Designing a minibinder against a Clostridiaceae glycosyl transferase

A tyrosine stands out from a helix near the end of the target chain, among other aromatic residues and a few basic ones. The target is a family 2 glycosyl transferase from Clostridiaceae, possibly just one domain of it, and the binder is an 86-residue protein that meets it with a sheet of strands. All structures and outcomes here are computed, so each verdict reflects a prediction about the interface and no laboratory measurement.

Target sequence: MIDICALVPAHNEEDKIENTIKTIKDSKYIKEVYVIDDGSKDNTALKSGKAGAKVFKLNKNRGKGYALEYGLRKIIDKSEIIVFLDGDLEASSKDIDNLIEPVLKNECDVTIAKFARTKKKGGFGLVKSLAKNGVKYFTDQEIDCTLSGQRAYKTEVLRSIQDIPRKYGVEVGMTIDILKLGFIIKEIEVEMGHRESGRNFKGFIHRGKQFYQILWILIQKGLGWEI

Starting binder: GLRVIAMQFSNPSYSSEKYRDYDYSLSYDSSSNRYRLRATKDGSSTDYYIDPDNVEIFTDDDGNEIVVAEGGDDDNEFIFVFRLVD

The predicted pose of the binder on its target:
């Protein structure tokens, strides 16, 4: 039996976190749910514990990448597959299981949830294009949903990467590093919902700042942009 | 002044290399209540009008003052990233 754990970073998700945890616990494969409360000021941590998650609470908001790295340090030796899921996830347990199964079957090392495409709007299209083109530039591989946070990893993959970016672009930086190490990523179509009003992504991220921070990550990896 | 450090266009006909040789200035246009991003080369100017909500100014981790301006329409979106210099 392969042990599989979910890692859920959350900040001010008291309205959604209970249902998210219940859905994750209905998975056929997930044995334990770990919530990293990134300094919430509401009842996120309390509701997470009541829903059956193991909760680690940070004393202040440090960012998604920090929360993920912190949680990994706590659980990296507890499972052979770790699933990253957002605290405001609107999905079925079947969608979660579909994300896990290719990794469990050893068909790939990492899966990324791929949502049905919606019409591109404003600067988020340019942010997505920067992320996709950056991955293509460094790895010669096309990942359509480079910014998706819903992912399943063989734990050995997470052990092989040195740093998780602490700010925006955590997914872009990890994707490049993973592909450069020769691991196989598959994108899996799921019907997971992501509402436009979610607090984790849109409530705390400005498009221009997100664009700059992804660009900065790409420059750090060797993209030759002149200042 | 503004030093452009990156730009991107949704229309693939546009090239960032062409626009790196321009001088850029950002000013507020009270008649339209929008920012005017003016790109100037060889005495000719092109103006981009940008809603104030689409201009972000912040300091990065290295202490650089960064200005990000975005705009356009659904078919011709743009984003410009500047470092404030001097």
């Amino acid at each position: 039996m392969i042990d599989i754990c979910a890692l859920v970073p959350a900040h001010n998700e008291e309205d959604k976190i209970e249902n998210t945890i219940k859905t994750i616990k209905d998975s056929k494969y997930i044995k334990e749910v770990y919530v990293i409360d990134d300094g919430s000021k509401d009842n996120t941590a309390l509701k997470s514990g009541k829903a059956g998650a193991k909760v680690f609470k940070l004393n202040k908001n440090r960012g998604k990448g920090y929360a993920l790295e912190y949680g990994l340090r706590k659980i990296i030796d507890k499972s052979e597959i770790i699933v990253f899921l957002d605290g405001d996830l609107e999905a079925s347990s079947k969608d979660i299981d579909n994300l896990i199964e290719p990794v469990l079957k050893n068909e790939c090392d990492v899966t990324i949830a791929k949502f049905a495409r919606t019409k591109k709007k404003g600067g988020f299209g340019l942010v997505k294009s920067l992320a996709k083109n950056g991955v293509k530039y460094f790895t010669d591989q096309e990942i359509d949903c480079t910014l998706s946070g819903q992912r399943a990893y063989k734990t050995e993959v997470l052990r092989s990467i040195q740093d998780i970016p602490r700010k925006y672009g955590v997914e872009v930086g990890m994707t490049i590093d993973i592909l450069k190490l020769g691991f196989i990523i598959k994108e899996i179509e799921v019907e997971m919902g992501h509402r436009e009003s979610g607090r984790n992504f849109k409530g705390f991220i400005h498009r221009g700042k997100q664009f700059y921070q992804i660009l900065w990550i790409l420059i750090q990896k060797g993209l030759g942009w002149e200042i | 002044g503004l030093r452009v450090i990156a730009m991107q266009f949704s229309n693939p006909s546009y090239s960032s290399e062409k626009y790196r040789d321009y001088d850029y200035s950002l000013s507020y246009d009270s008649s339209s209540n929008r920012y005017r991003l003016r790109a100037t080369k060889d005495g000719s100017s092109t103006d981009y009008y940008i809603d104030p909500d689409n201009v972000e100014i912040f300091t990065d981790d290295d202490g650089n003052e960064i200005v990000v301006a975005e705009g356009g329409d659904d078919d011709n979106e743009f984003i410009f990233v500047f470092r404030l210099v001097d």

That tyrosine is the target's Y212. Every residue named with a number above 100 belongs to the target, and the rest belong to the binder. Each step makes one or more swaps in the reference, the best design so far, which at first is the starting binder.

Where does the variant with R3Q and I5F stand relative to the reference? Level with it in predicted binding, so neither swap is kept. On strand 1, R3 hydrogen-bonds to the backbone of target I227, while Q3 finds no lasting partner. I5 rests against I227, whereas the larger F5 reaches Y212, L215, W216, I219 and W225. Elsewhere, D61 meets Y168 and E77 leaves L126. Gains and losses may simply cancel.

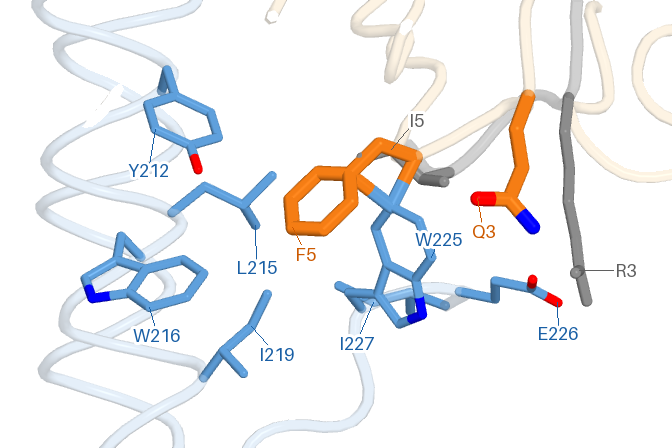
I5F and R3Q near target Y212, W216, W225 and I227, with old side chains gray, new ones orange and target residues blue. Only one of the repeated predictions is pictured each time, with dashes for its possible hydrogen bonds; the text follows the consensus of the predictions, so the two can differ.

Would you expect D62G and E70R to destabilise the complex? No, its predicted stability stays about the same, and the reference stands. Loop residue D62 only grazes target W216, so glycine gives up little. On strand 6, E70 forms a salt bridge with R207, while R70 merely brushes I205, R207 and G208. That bridge appears dispensable, at least in this pairing.

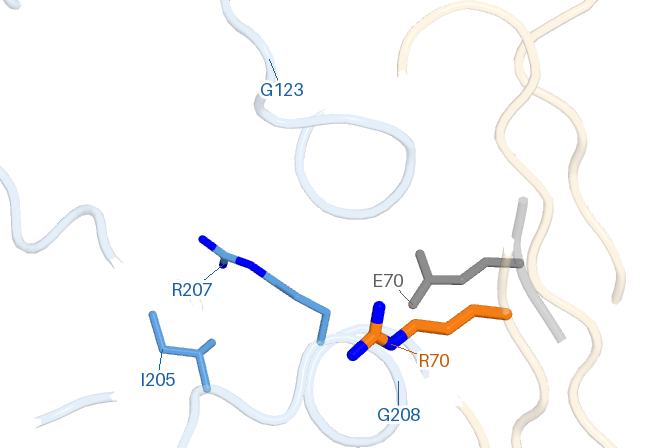
E70R beside target I205, R207 and G208.

Up, down or flat: how do A6V, D60W and R83Y affect binding? Sharply down in the prediction, which cannot place the variant reliably. In the reference, A6 on strand 1 touches target W225, R83 on strand 7 skims I227, and D60 on strand 5 lies against Y212 and hydrogen-bonds to it. Tryptophan cannot accept a hydrogen bond as aspartate does, a plausible cost, but any of the three swaps could be responsible.

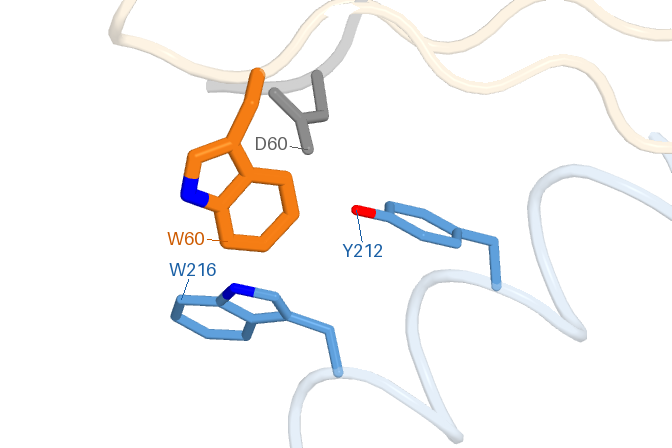
D60W, overlaid on the reference pose, near target Y212 and W216.

Do I5M and Q8N improve binding? No, they make predicted binding much worse, leaving no trustworthy arrangement of the two chains. These strand 1 positions reach different patches, I5 touching target I227 and Q8 touching L126 and F211. Asparagine may hold its polar amide awkwardly near the latter hydrophobic pair, though its effect cannot be separated from that of methionine.

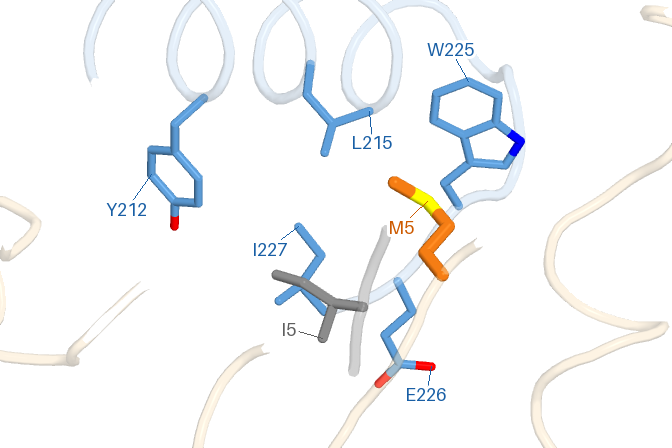
I5M among target Y212, L215, W225 and I227.

Would I5L and E70P set this binder back? Yes, modelled binding worsens greatly, and the binder's placement becomes uncertain. Leucine reshapes the side chain that meets target I227. Proline removes the charge paired with R207 and also a backbone hydrogen-bond donor, so it may disturb strand 6 itself.

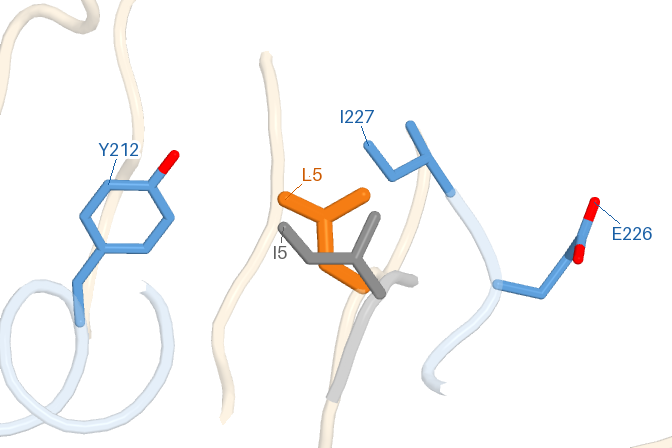
I5L, overlaid on the reference pose, near target Y212 and I227.

Where does E70K alone stand against the reference? Far behind, with no dependable complex predicted. Lysine puts a positive charge where glutamate pairs with target R207. Repulsion is a tempting explanation, but arginine is also positive and is tolerated alongside D62G, so the contacts do not account for the size of this drop.

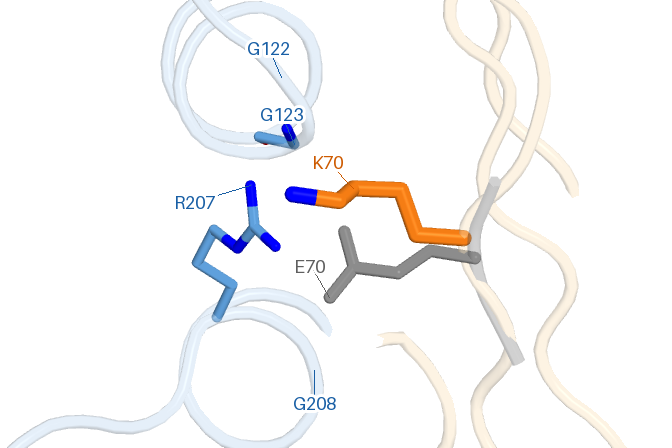
E70K, overlaid on the reference pose, near target G122, G123, R207 and G208.

Should E56F and V81A destabilise the complex? Yes, it is predicted to be greatly destabilised, with no clear docking position. E56 on strand 5 leans on target H206 and hydrogen-bonds to the backbone of G208, a bond that a phenylalanine side chain cannot make. V81 on strand 7 covers F211 and Y212, and alanine offers those rings less surface. Either loss could matter.

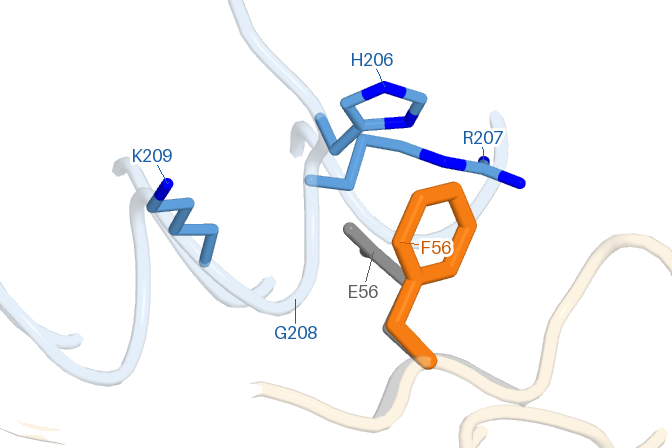
E56F, overlaid on the reference pose, beside target H206, G208 and K209.

Does Q8A send binding up, down or leave it flat? Up, by the prediction, and this variant becomes the reference. A8 touches target L126 and F211 just as glutamine does, but the binder shifts. D53 now meets I205, and E56 trades its bond to G208 for a salt bridge with K209, while E77 lets go of G122. A small nonpolar side chain probably lets the sheet settle more comfortably against this hydrophobic patch.

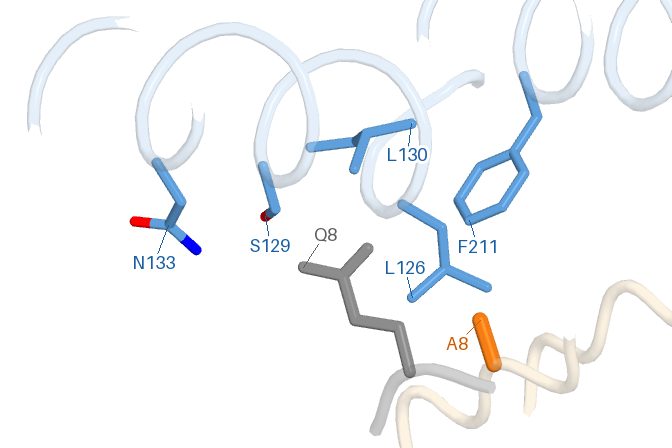
Q8A facing target L126, L130 and F211.

Do R3W and I66L improve binding? No, it is predicted to be much worse, and no convincing complex emerges. R3 now only skims target I227, while I66 on strand 6 presses against Y212. Leucine is as hydrophobic as isoleucine but branches differently, which might spoil that fit. The bulky tryptophan could equally be at fault.

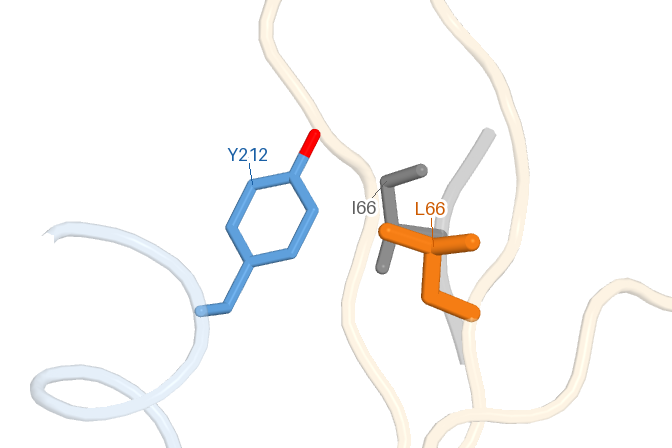
I66L next to target Y212.

Would F9M, F78Y and I79A be a move backward? Yes, a long way in predicted binding, and the pose is left in doubt. F9 on strand 1 and F78 on strand 7 hardly reach target L126, but I79 sits against both L126 and F211. Trimming it may leave a gap at the interface, although the other swaps could affect the fold.

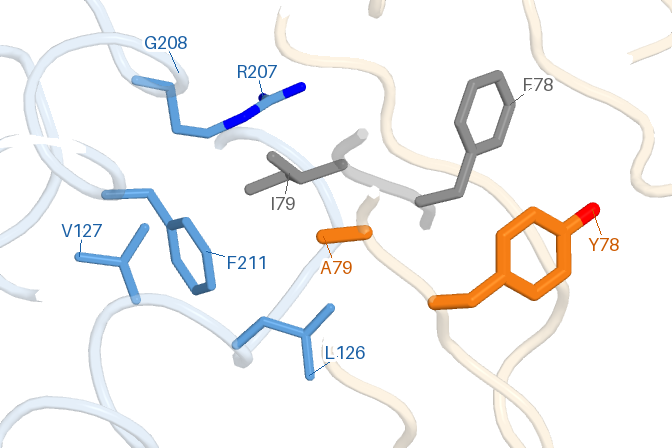
I79A and F78Y near target L126, V127 and F211.

How does D23S compare with the reference? It comes out level in the prediction and is not kept. Neither aspartate nor serine at this strand 2 position stays in touch with the target. The contact between D53 and target I205 disappears at no evident cost.

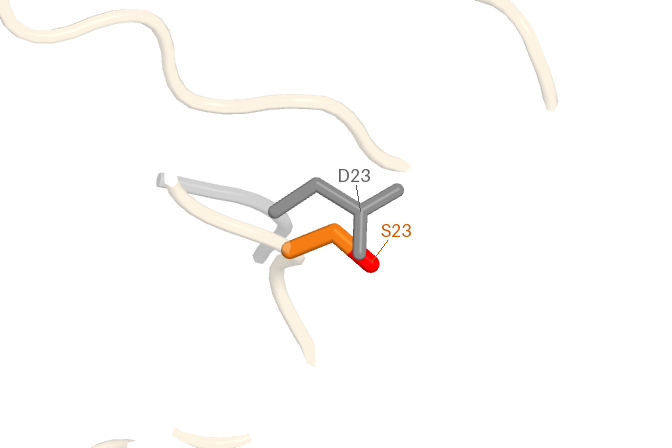
D23S, with no target residue near enough to draw.

Would you expect F58L and G72Y to weaken the complex? Yes, the computed weakening is large. L58 on strand 5 still meets target K209 and Y212, as F58 does, and loop position 72 stays clear of the target. V81 gains F211, but D60 loses its hold on Y212 and D62 its hydrogen bond to W216. The phenyl ring may help seat these neighbours, or the loop may need its flexible glycine.

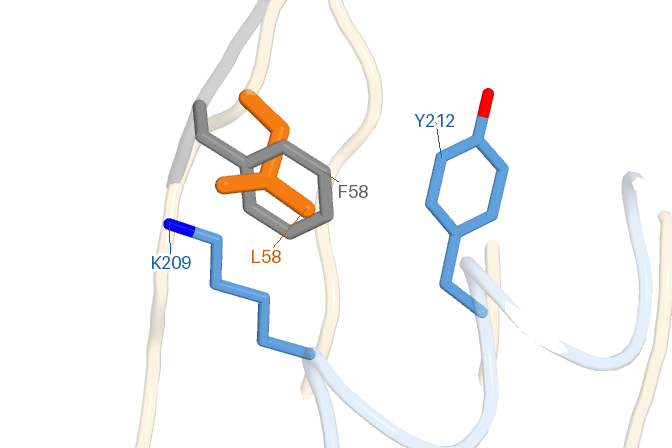
F58L against target K209 and Y212.

Up, down or flat for T46S and V68S? Predicted binding goes up, and both swaps enter the reference. Position 46 on strand 4 is away from the interface. On strand 6, S68 lies against target G208, as V68 does. Because glycine has no side chain, a smaller partner may let the sheet approach that helix more closely, though T46S could contribute. I5 gains contact with Y212, while D53 leaves I205.

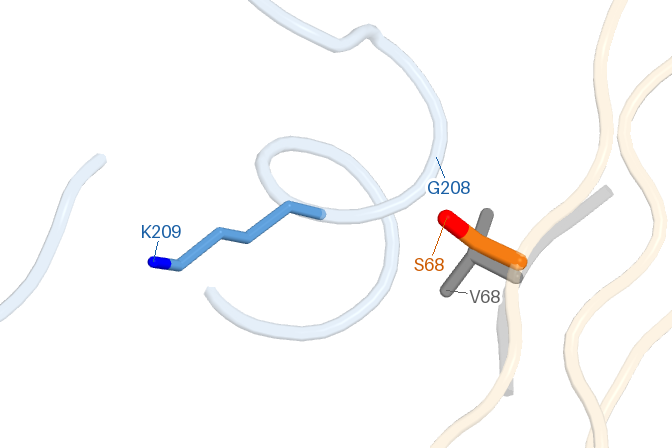
V68S opposite target G208 and K209.

Does V55T improve binding? No, the prediction is far worse, and the binder has no well-defined position. V55 on strand 5 has only a glancing contact with target H206, which explains little. Threonine has nearly the same shape but replaces a methyl with a hydroxyl, so it may upset hydrophobic packing within the binder.

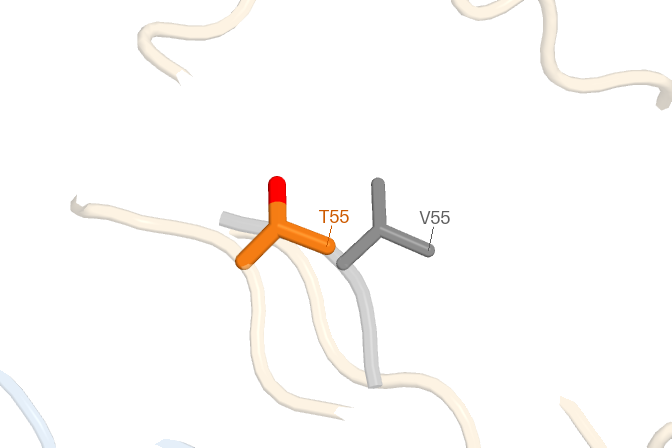
V55T, with no target residue within drawing range.

Are F58Y and D74Q a setback? Yes, modelled binding falls steeply. Y58 keeps the contacts with target K209 and Y212. In its loop, Q74 still touches K121 but lacks the hydrogen bond from D74 to the G123 backbone, as well as the negative charge that would suit a nearby lysine. I5 also loses I227 and its backbone bond to W225, and D53 its backbone bond to H206, suggesting a wider loosening.

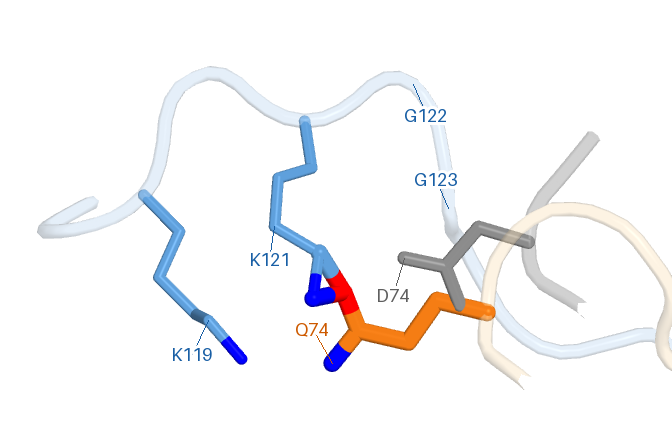
D74Q near target K121, G122 and G123.

Where do A6F and D74F leave the binder relative to the reference? Far behind in predicted binding. F6 settles against target F211, L215 and W225, which A6 now only brushes, but F74 abandons both K121 and G123. Although D62 gains a salt bridge with K167, the backbone bonds from I5 to W225 and from D53 to H206 vanish again. Both variants lacking D74 share those losses, hinting that it helps anchor the binder, but neither isolates it.

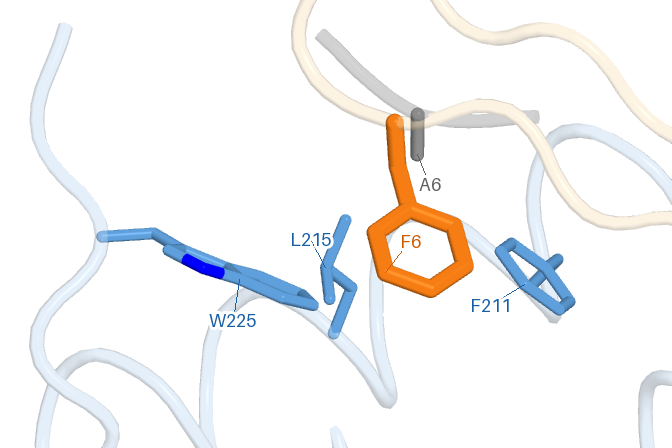
A6F among target F211, L215 and W225.

Would R3L and A8Y destabilise the complex? Yes, severely, according to the prediction. L3 drops the hydrogen bond that R3 makes to the target's I227 backbone. Y8 extends beyond L126 and F211 to S129, L130 and I227, and hydrogen-bonds to S129 and N133. Yet the binder shifts, and I5 loses Y212, W225 and I227. The large ring may pry strand 1 out of place, so added contacts need not mean a better fit.

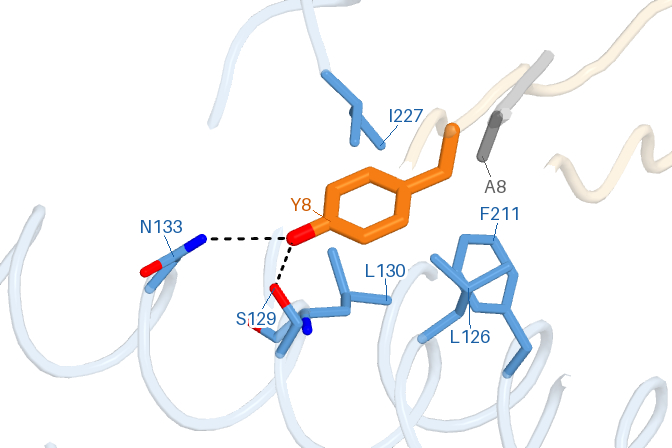
A8Y among target L126, S129, N133 and F211.

Is binding up, down or flat with V4P, K18D and E70A? Up in the prediction, and all three swaps are kept. Position 4 on strand 1 and position 18 in a loop have no lasting target contact before or after. A70 still touches R207 but gives up the glutamate's salt bridge and its hydrogen bonds to the R207 and G208 backbone. Meanwhile, R20 bonds to the backbone of E226, E56 bonds to that of K209, and R83 rests on I227, though I5 leaves Y212 and D53 loses its bond to H206. The gain may come from this reseating, and no single swap can claim it.

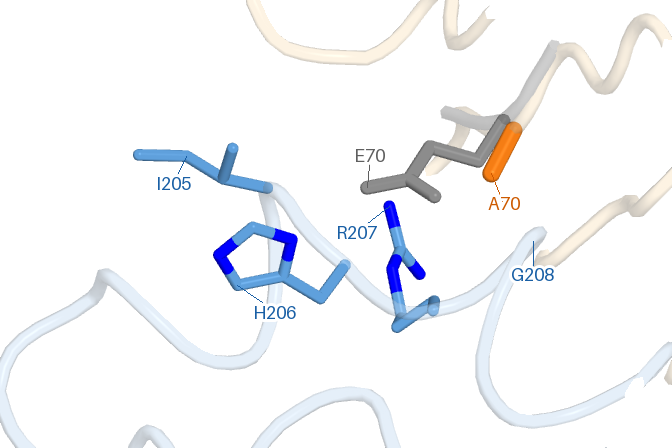
E70A beside target H206, R207 and G208.

This design is the best overall, predicted to bind far better than the start and with a confidently modelled interface. It carries V4P, Q8A, K18D, T46S, V68S and E70A.

Final binder: GLRPIAMAFSNPSYSSEDYRDYDYSLSYDSSSNRYRLRATKDGSSSDYYIDPDNVEIFTDDDGNEIVSAAGGDDDNEFIFVFRLVD

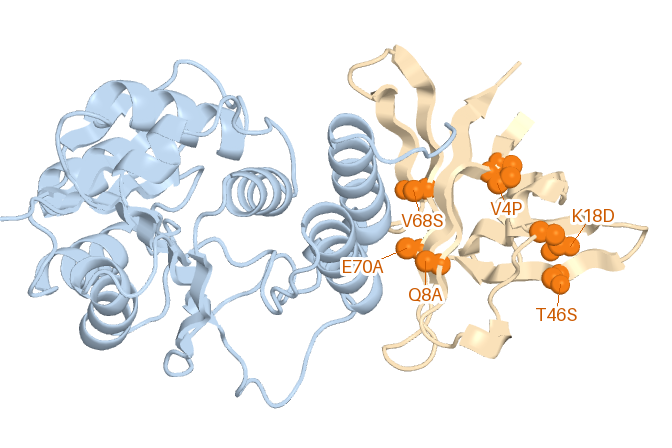
The final complex, with the target pale blue, the binder pale orange and the side chains that differ from the start as orange spheres.

What, then, does this target want? The predictions favor a hydrophobic surround for its Y212, supplied by binder F58, I66 and V81, with D60 adding a hydrogen bond. Target L126 and F211 suit a small alanine at position 8 beside the larger I79. Small residues also suit positions 68 and 70, facing G208 and R207, though that evidence comes from combined swaps.

Around this centre, the favored design places acidic side chains by the target's basic ones: D61 pairs with K167, E77 pairs with R207, and E56 hydrogen-bonds to H206 and the K209 backbone. Arginines 3, 20 and 83 bond to the backbone of the target's tail, where I5 rests on I227 and makes a backbone bond to W225.

The predictions argue most directly against lysine at 70 and threonine at 55, each tested alone. More tentatively, they discourage added bulk at 6 and 8, trimming I79 or V81, and replacing F58 or D74. They favor side chains that let the whole sheet sit well over those that merely reach more of the target.